Researcher: How does a nanobody grip a site made mostly of loops, where exposed backbone needs hydrogen bonds and nonpolar side chains need cover? The target is a ChrR-like cupin domain-containing protein from Pseudomonadota.

Target sequence: MRHAAGSPPAACPPKEITMIHFTNAQREFAETGIHGIRFASIWGENGNGSDFIEFKAGARFPLHDHEGPEEILMISGRIRFGDLELSAGDYLKIGPGEQHDAQALEDSLFFLAHLGAAVLKE

Starting nanobody: EVQLVESGGGVVQPGRSLRLSCAASGFKLRYWDMHWVRQAPGKGLEWIGNIDLFGTIKYNPSLKSLVTISRDDSTNTLYLQMNSLRAEDTAIYYCARLNLDDDEFDYWGKGTLVTVSS

Modeller: All structures and outcomes here are predictions, and real binding may differ. Numbering is sequential, without an antibody scheme. Each round edits the template, the best nanobody so far.

Researcher: What does p.Arg30Lys/p.Thr56Asn do?

Modeller: It is predicted to be advantageous and becomes the template. In CDR1, Lys30 grazes target Ser41, whereas arginine has no steady partner. In CDR2, Asn56 keeps threonine's hydrogen bond to the target's Ala118 backbone. These small differences hardly explain the gain.

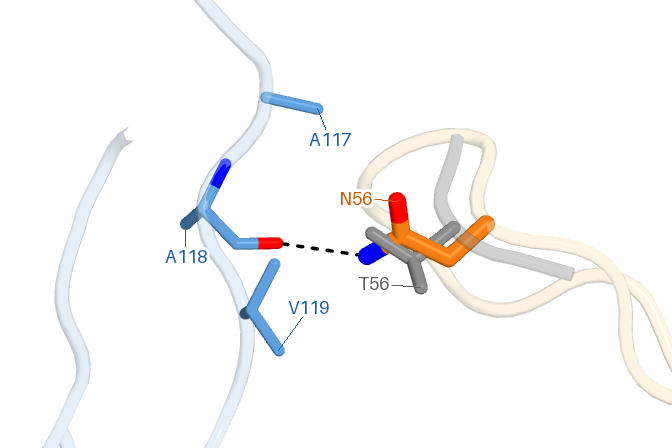
The edit p.Thr56Asn, old side chain gray and new orange, is shown beside target Ala117, Ala118 and Val119 in blue. Only one of the repeated predictions is pictured each time, with dashes for its possible hydrogen bonds; only those that persist from model to model count as bonds in the text.

Researcher: And p.Leu100Ala/p.Asp101Leu, in CDR3?

Modeller: The calculation disfavors it. Leu100 packs against target Ile34 and bonds backbone to backbone with target Gly33; alanine only brushes Gly33. Leu101 still touches target His35, but its nonpolar side chain cannot replace aspartate's hydrogen bond to that backbone. Either loss could matter.

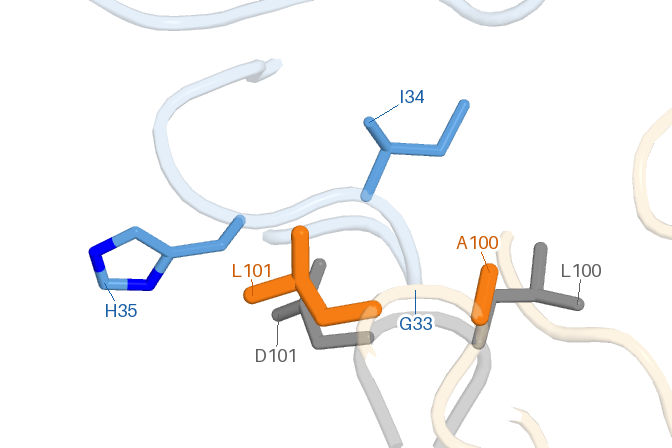
The edits p.Leu100Ala/p.Asp101Leu appear with target Gly33, Ile34 and His35.

Researcher: What about p.Leu53Asp/p.Asp101Glu?

Modeller: It is predicted to be severely damaging, and no reliable complex emerges. In the template, Leu53 of CDR2 lies against target Ile34, where burying a charge is probably costly. Lengthening Asp101 might also disturb its bond to target His35.

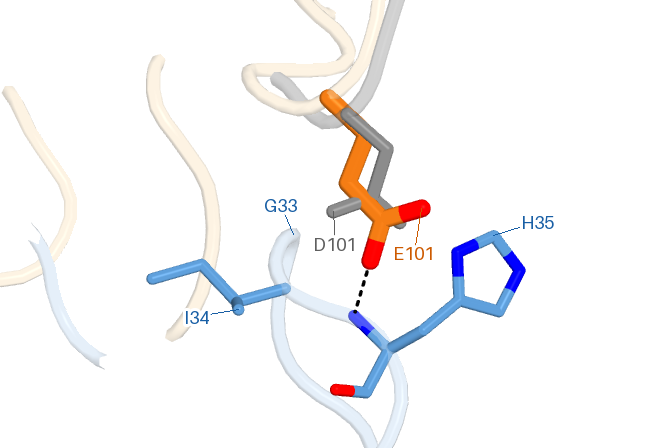
The edit p.Asp101Glu appears with target Gly33, Ile34 and His35.

Researcher: And p.Leu53His/p.Leu100Asn?

Modeller: This is strongly disfavored, leaving the nanobody's placement uncertain. Both leucines cover target Ile34 in the template, and polar replacements plausibly suit that hydrocarbon side chain poorly.

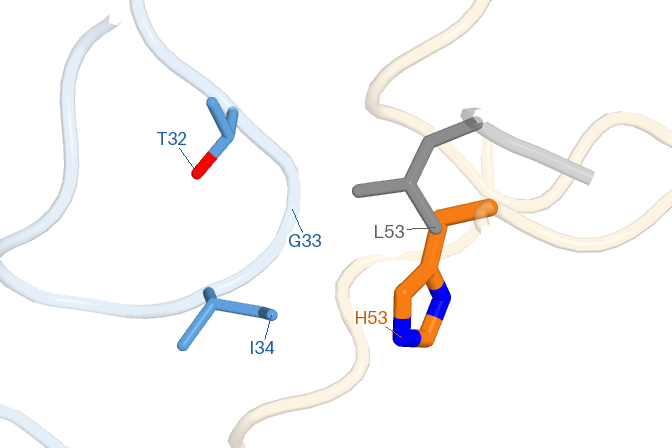
Target Thr32, Gly33 and Ile34 are drawn beside p.Leu53His.

Researcher: How does p.Tyr31Phe/p.Asn56Thr fare?

Modeller: It is predicted to be damaging. In CDR1, Phe31 retains tyrosine's packing against target Ala30, Thr32 and Phe39, and its backbone bond with Gly33. Thr56 still bonds to target Ala118. The contacts offer no explanation, though the threonine reverses part of the first round.

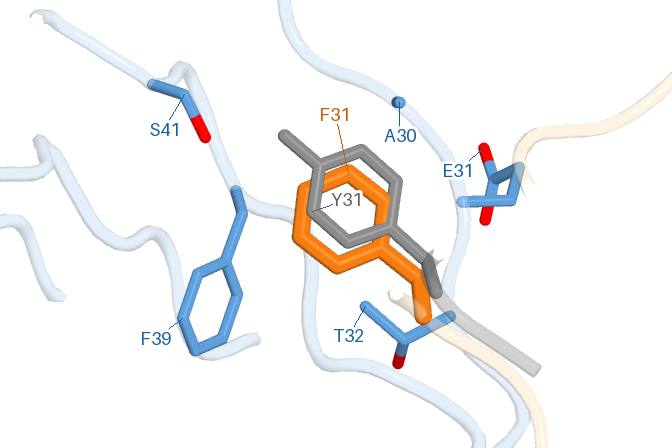
The edit p.Tyr31Phe appears with target Ala30, Thr32, Phe39 and Ser41.

Researcher: What about p.Leu53Ile/p.Phe54Gly?

Modeller: The calculation strongly disfavors it. Phe54 in CDR2 rests against target Phe61, Ala118 and Leu120, whereas glycine merely skims Ala117 and Ala118. Ile53 keeps target Ile34 and adds Phe61, and Asn56 reaches target Val119, but these gains apparently cannot replace the ring.

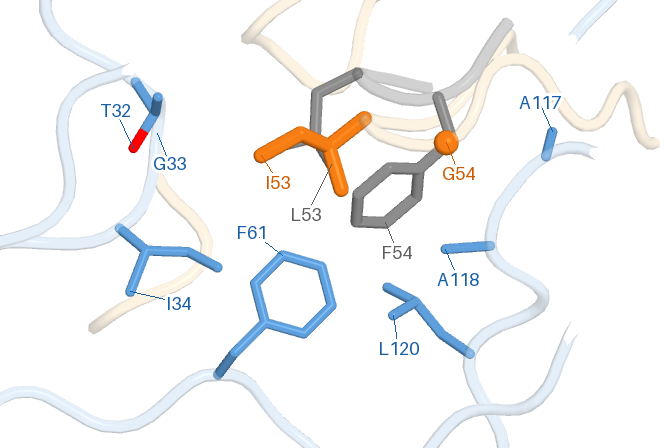
The edits p.Leu53Ile/p.Phe54Gly appear with target Ile34, Phe61, Ala118 and Leu120.

Researcher: And p.Tyr31Arg/p.Phe54Tyr?

Modeller: Severe damage is predicted, with no dependable arrangement of the chains. Arginine would bring charge near target Phe39, and tyrosine a hydroxyl near target Phe61 and Leu120. Either could be hard to bury.

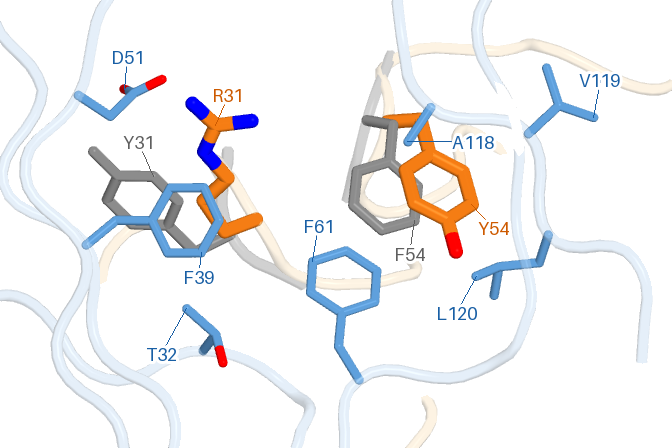
Overlaid on the template's pose, p.Tyr31Arg/p.Phe54Tyr appears with target Thr32, Phe39, Phe61 and Leu120.

Researcher: What does p.Leu100Gln/p.Asp101Asn do?

Modeller: It is predicted to be tolerated, with no clear change, so the template stays. Gln100 preserves leucine's contacts with target Gly33 and Ile34, perhaps because its methylene groups can pack similarly. Asn101 keeps the bond to the target's His35 backbone and adds Ile34 packing, suggesting that charge is dispensable here.

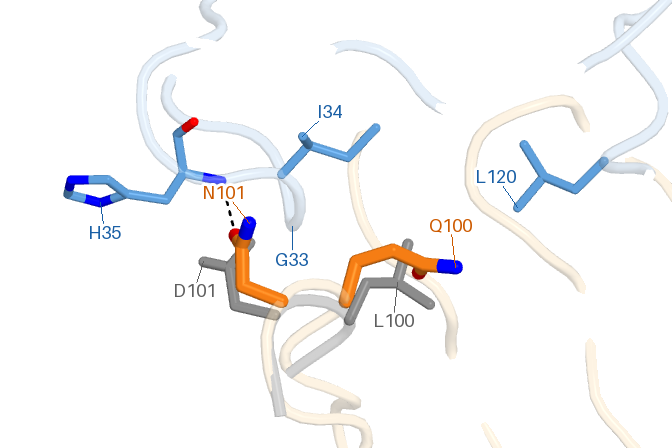
The edits p.Leu100Gln/p.Asp101Asn appear with target Gly33, Ile34, His35 and Leu120.

Researcher: And p.Leu29Ile/p.Asn99Asp?

Modeller: The calculation favors it, and both edits enter the template. Position 29 in CDR1 still has no stable target contact, and Asp99 in CDR3 grazes target Gly33 as asparagine does. However, Leu100 now reaches target Leu120, and Asp101 target Ile34, so the benefit may come indirectly from loop positioning.

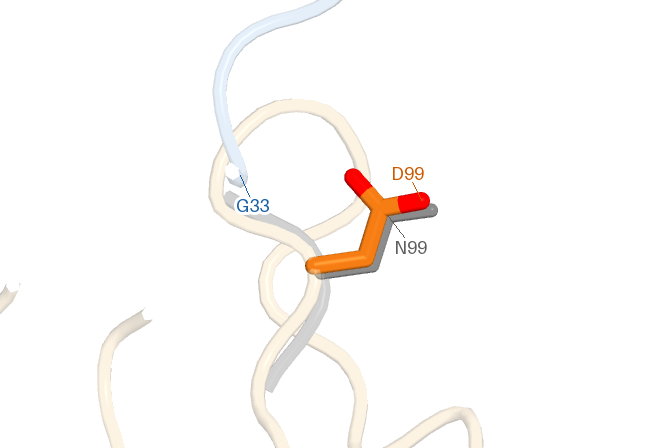
Target Gly33 is drawn beside p.Asn99Asp.

Researcher: How does p.Tyr31Phe/p.Leu100Asp fare?

Modeller: It is predicted to be highly damaging. In this template Tyr31 also bonds to the target's Ser41 backbone, which phenylalanine, lacking the hydroxyl, does not. Asp100 touches target Gly33 but loses the backbone bond there and the packing against Ile34 and Leu120. A short, charged side chain seems ill suited to those nonpolar neighbors.

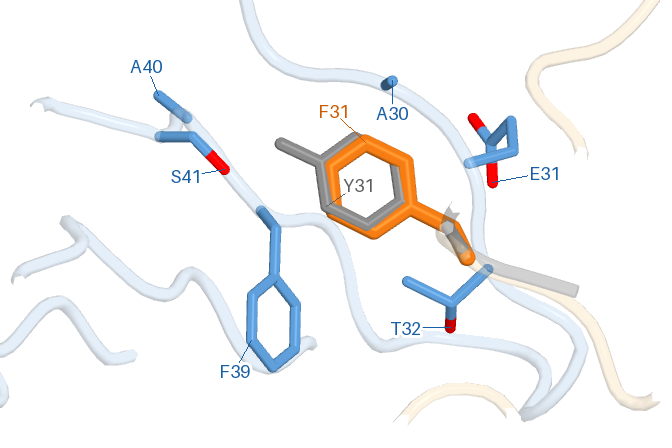
The edit p.Tyr31Phe appears with target Ala30, Thr32, Phe39 and Ser41.

Researcher: What about p.Ile29Leu/p.Phe54Leu?

Modeller: This pair is disfavored. Leu29, like isoleucine, has no steady partner. Leu54 keeps the ring's partners and adds target His64, while Asn56 gains target Val119, but Leu100 loses target Leu120. That contact arrives in the same round as Ile29, so the reversal may matter alongside the missing ring.

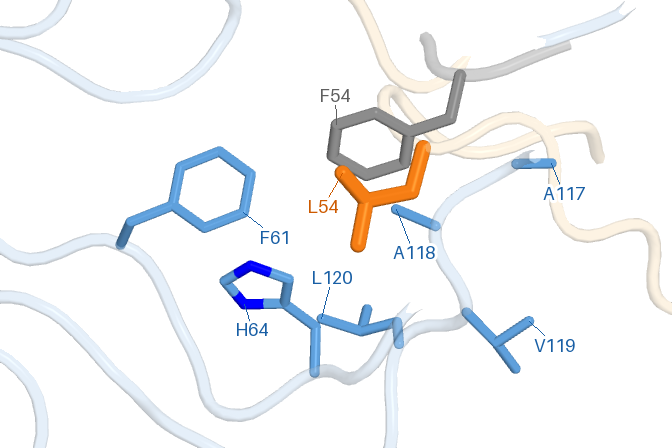
The edit p.Phe54Leu appears with target Phe61, His64, Ala118 and Leu120.

Researcher: And p.Leu53Met/p.Asp101Gln?

Modeller: It is predicted to be advantageous and is carried forward. Flexible, nonpolar Met53 extends leucine's packing from target Ile34 to Thr32 and Phe39. Gln101 stays against target His35, gives up Ile34, and trades the His35 backbone bond for a backbone pairing with Gly33. Either edit could supply the gain.

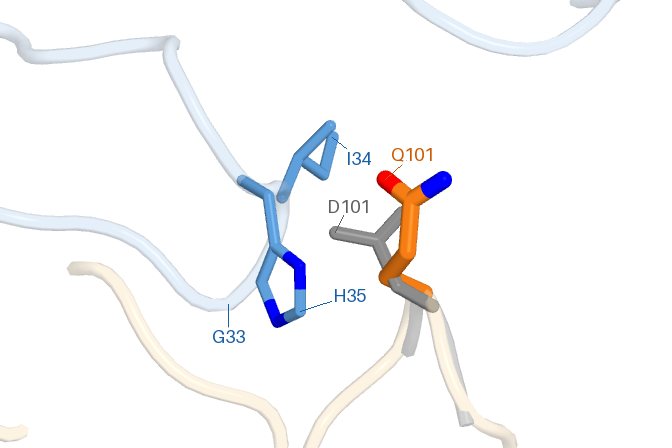
Target Gly33, Ile34 and His35 are drawn beside p.Asp101Gln.

Researcher: What does p.Leu100Thr/p.Gln101Glu do?

Modeller: The calculation strongly disfavors it. Thr100 still bonds to target Gly33 but no longer reaches Ile34 or Leu120, and Glu101 loses its Gly33 bond. The template's bonds from Asp99 to target His35 and from Tyr31 to target Ser41 also disappear. Repulsion between binder Asp99 and Glu101 might compound the lost packing.

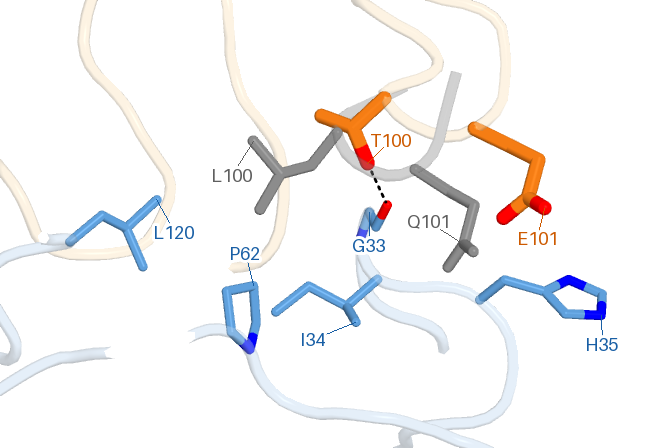
The edits p.Leu100Thr/p.Gln101Glu appear with target Gly33, Ile34, His35 and Leu120.

Researcher: And p.Asp99Leu/p.Gln101Asp?

Modeller: It is predicted to be tolerated, essentially neutral, and the template stands. Leu99 forfeits aspartate's hydrogen bond to target His35. Asp101 loses the pairing with target Gly33 but bonds to both the backbone and side chain of His35 and touches Ile34, which may compensate.

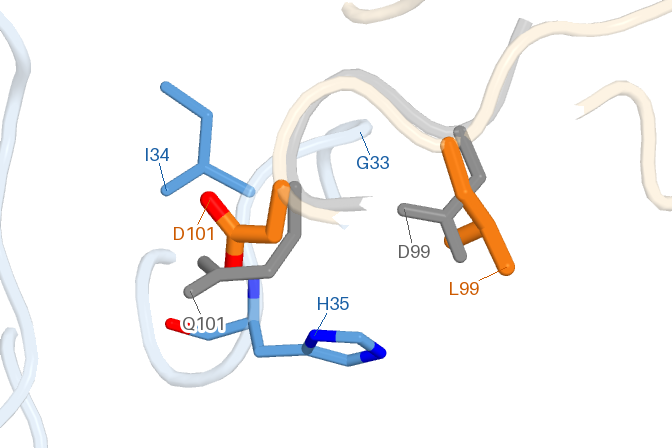
The edits p.Asp99Leu/p.Gln101Asp appear with target Gly33, Ile34 and His35.

Researcher: How does p.Tyr31Leu/p.Phe54Trp fare?

Modeller: It is disfavored by the calculation. Leu31 preserves tyrosine's packing but lacks its bond to target Ser41. Trp54 adds target Ala117, yet Met53 loses target Ile34 and Gln101 its bond with target Gly33. The larger ring may nudge neighboring contacts apart.

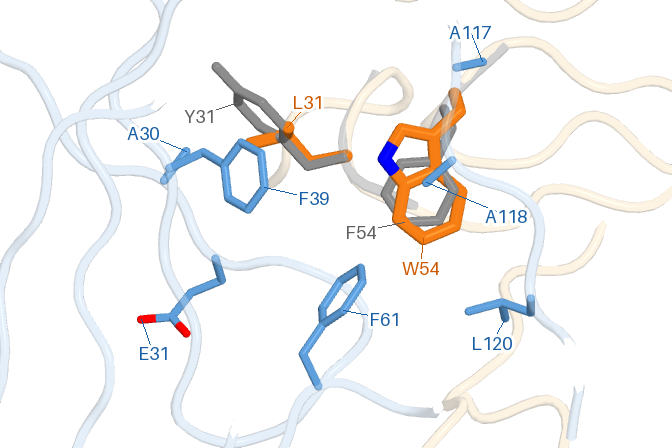
The edits p.Tyr31Leu/p.Phe54Trp appear with target Ala30, Phe39, Phe61, Ala117 and Leu120.

Researcher: What about p.Met53Arg/p.Phe54Val?

Modeller: It is predicted to be severely damaging, and the nanobody cannot be placed with confidence. Arginine would put charge against target Ile34 and Phe39, while valine would cover less of target Phe61 and Leu120, presumably undermining adjacent nonpolar contacts.

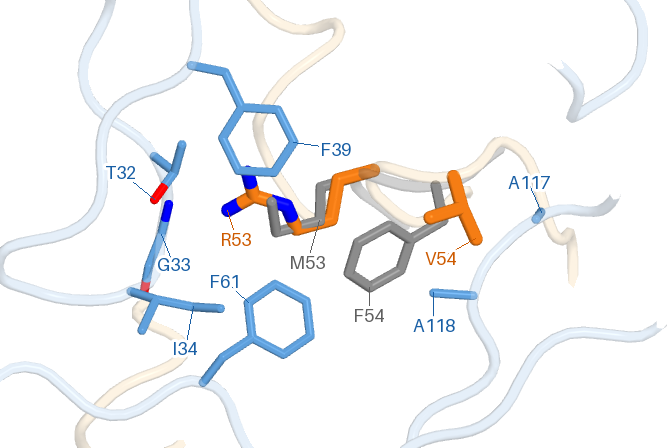
Overlaid on the template's pose, p.Met53Arg/p.Phe54Val appears with target Ile34, Phe39, Phe61 and Ala118.

Researcher: And p.Tyr31Thr/p.Gln101Tyr?

Modeller: The calculation heavily disfavors it. The smaller Thr31 gains a bond to the target's Glu31 backbone but loses Ala30 and Ser41. Tyr101 touches target His35 without pairing with Gly33, and Asp99 loses its hold on His35, possibly crowded out by the ring.

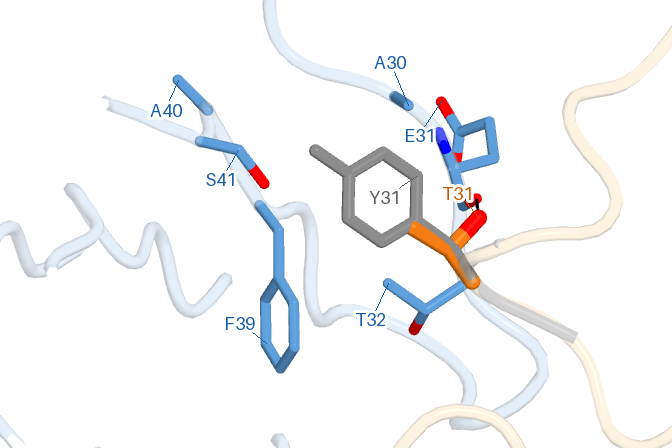
The edit p.Tyr31Thr appears with target Ala30, Glu31, Thr32, Phe39 and Ser41.

Researcher: Which design is best overall?

Modeller: The template carrying p.Leu29Ile/p.Arg30Lys/p.Leu53Met/p.Thr56Asn/p.Asn99Asp/p.Asp101Gln is strongly favored over the start, and its interface is confidently predicted.

Final sequence: EVQLVESGGGVVQPGRSLRLSCAASGFKIKYWDMHWVRQAPGKGLEWIGNIDMFGNIKYNPSLKSLVTISRDDSTNTLYLQMNSLRAEDTAIYYCARLDLQDDEFDYWGKGTLVTVSS

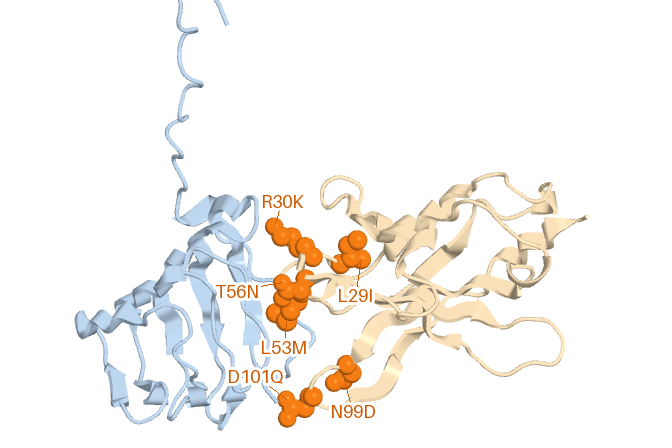
The whole complex shows the target in pale blue and the nanobody in pale orange, with changed side chains as orange spheres.

Researcher: What does this target want from a binder?

Modeller: Every round pairs two edits, so individual preferences are inferences. The predictions favor nonpolar packing framed by hydrogen bonds to the target's backbone. Tyr31 offers both, covering target Phe39 and bonding to Ser41, while the unedited Trp32 bonds to target Glu31. In CDR2, they favor flexible, nonpolar Met53 against target Ile34 and Phe39, Phe54 against target Phe61 and Leu120, and a small polar residue at 56 for the target's Ala118 backbone.

In CDR3, they favor leucine or glutamine at 100, long enough to reach target Ile34 while the backbone pairs with Gly33. Glutamine, asparagine or aspartate fits at 101, and an aspartate at 99 or 101 can bond to target His35.

They argue against charge or histidine at 53, replacing Tyr31 or Phe54, small or short polar residues at 100, and glutamate, leucine or tyrosine at 101.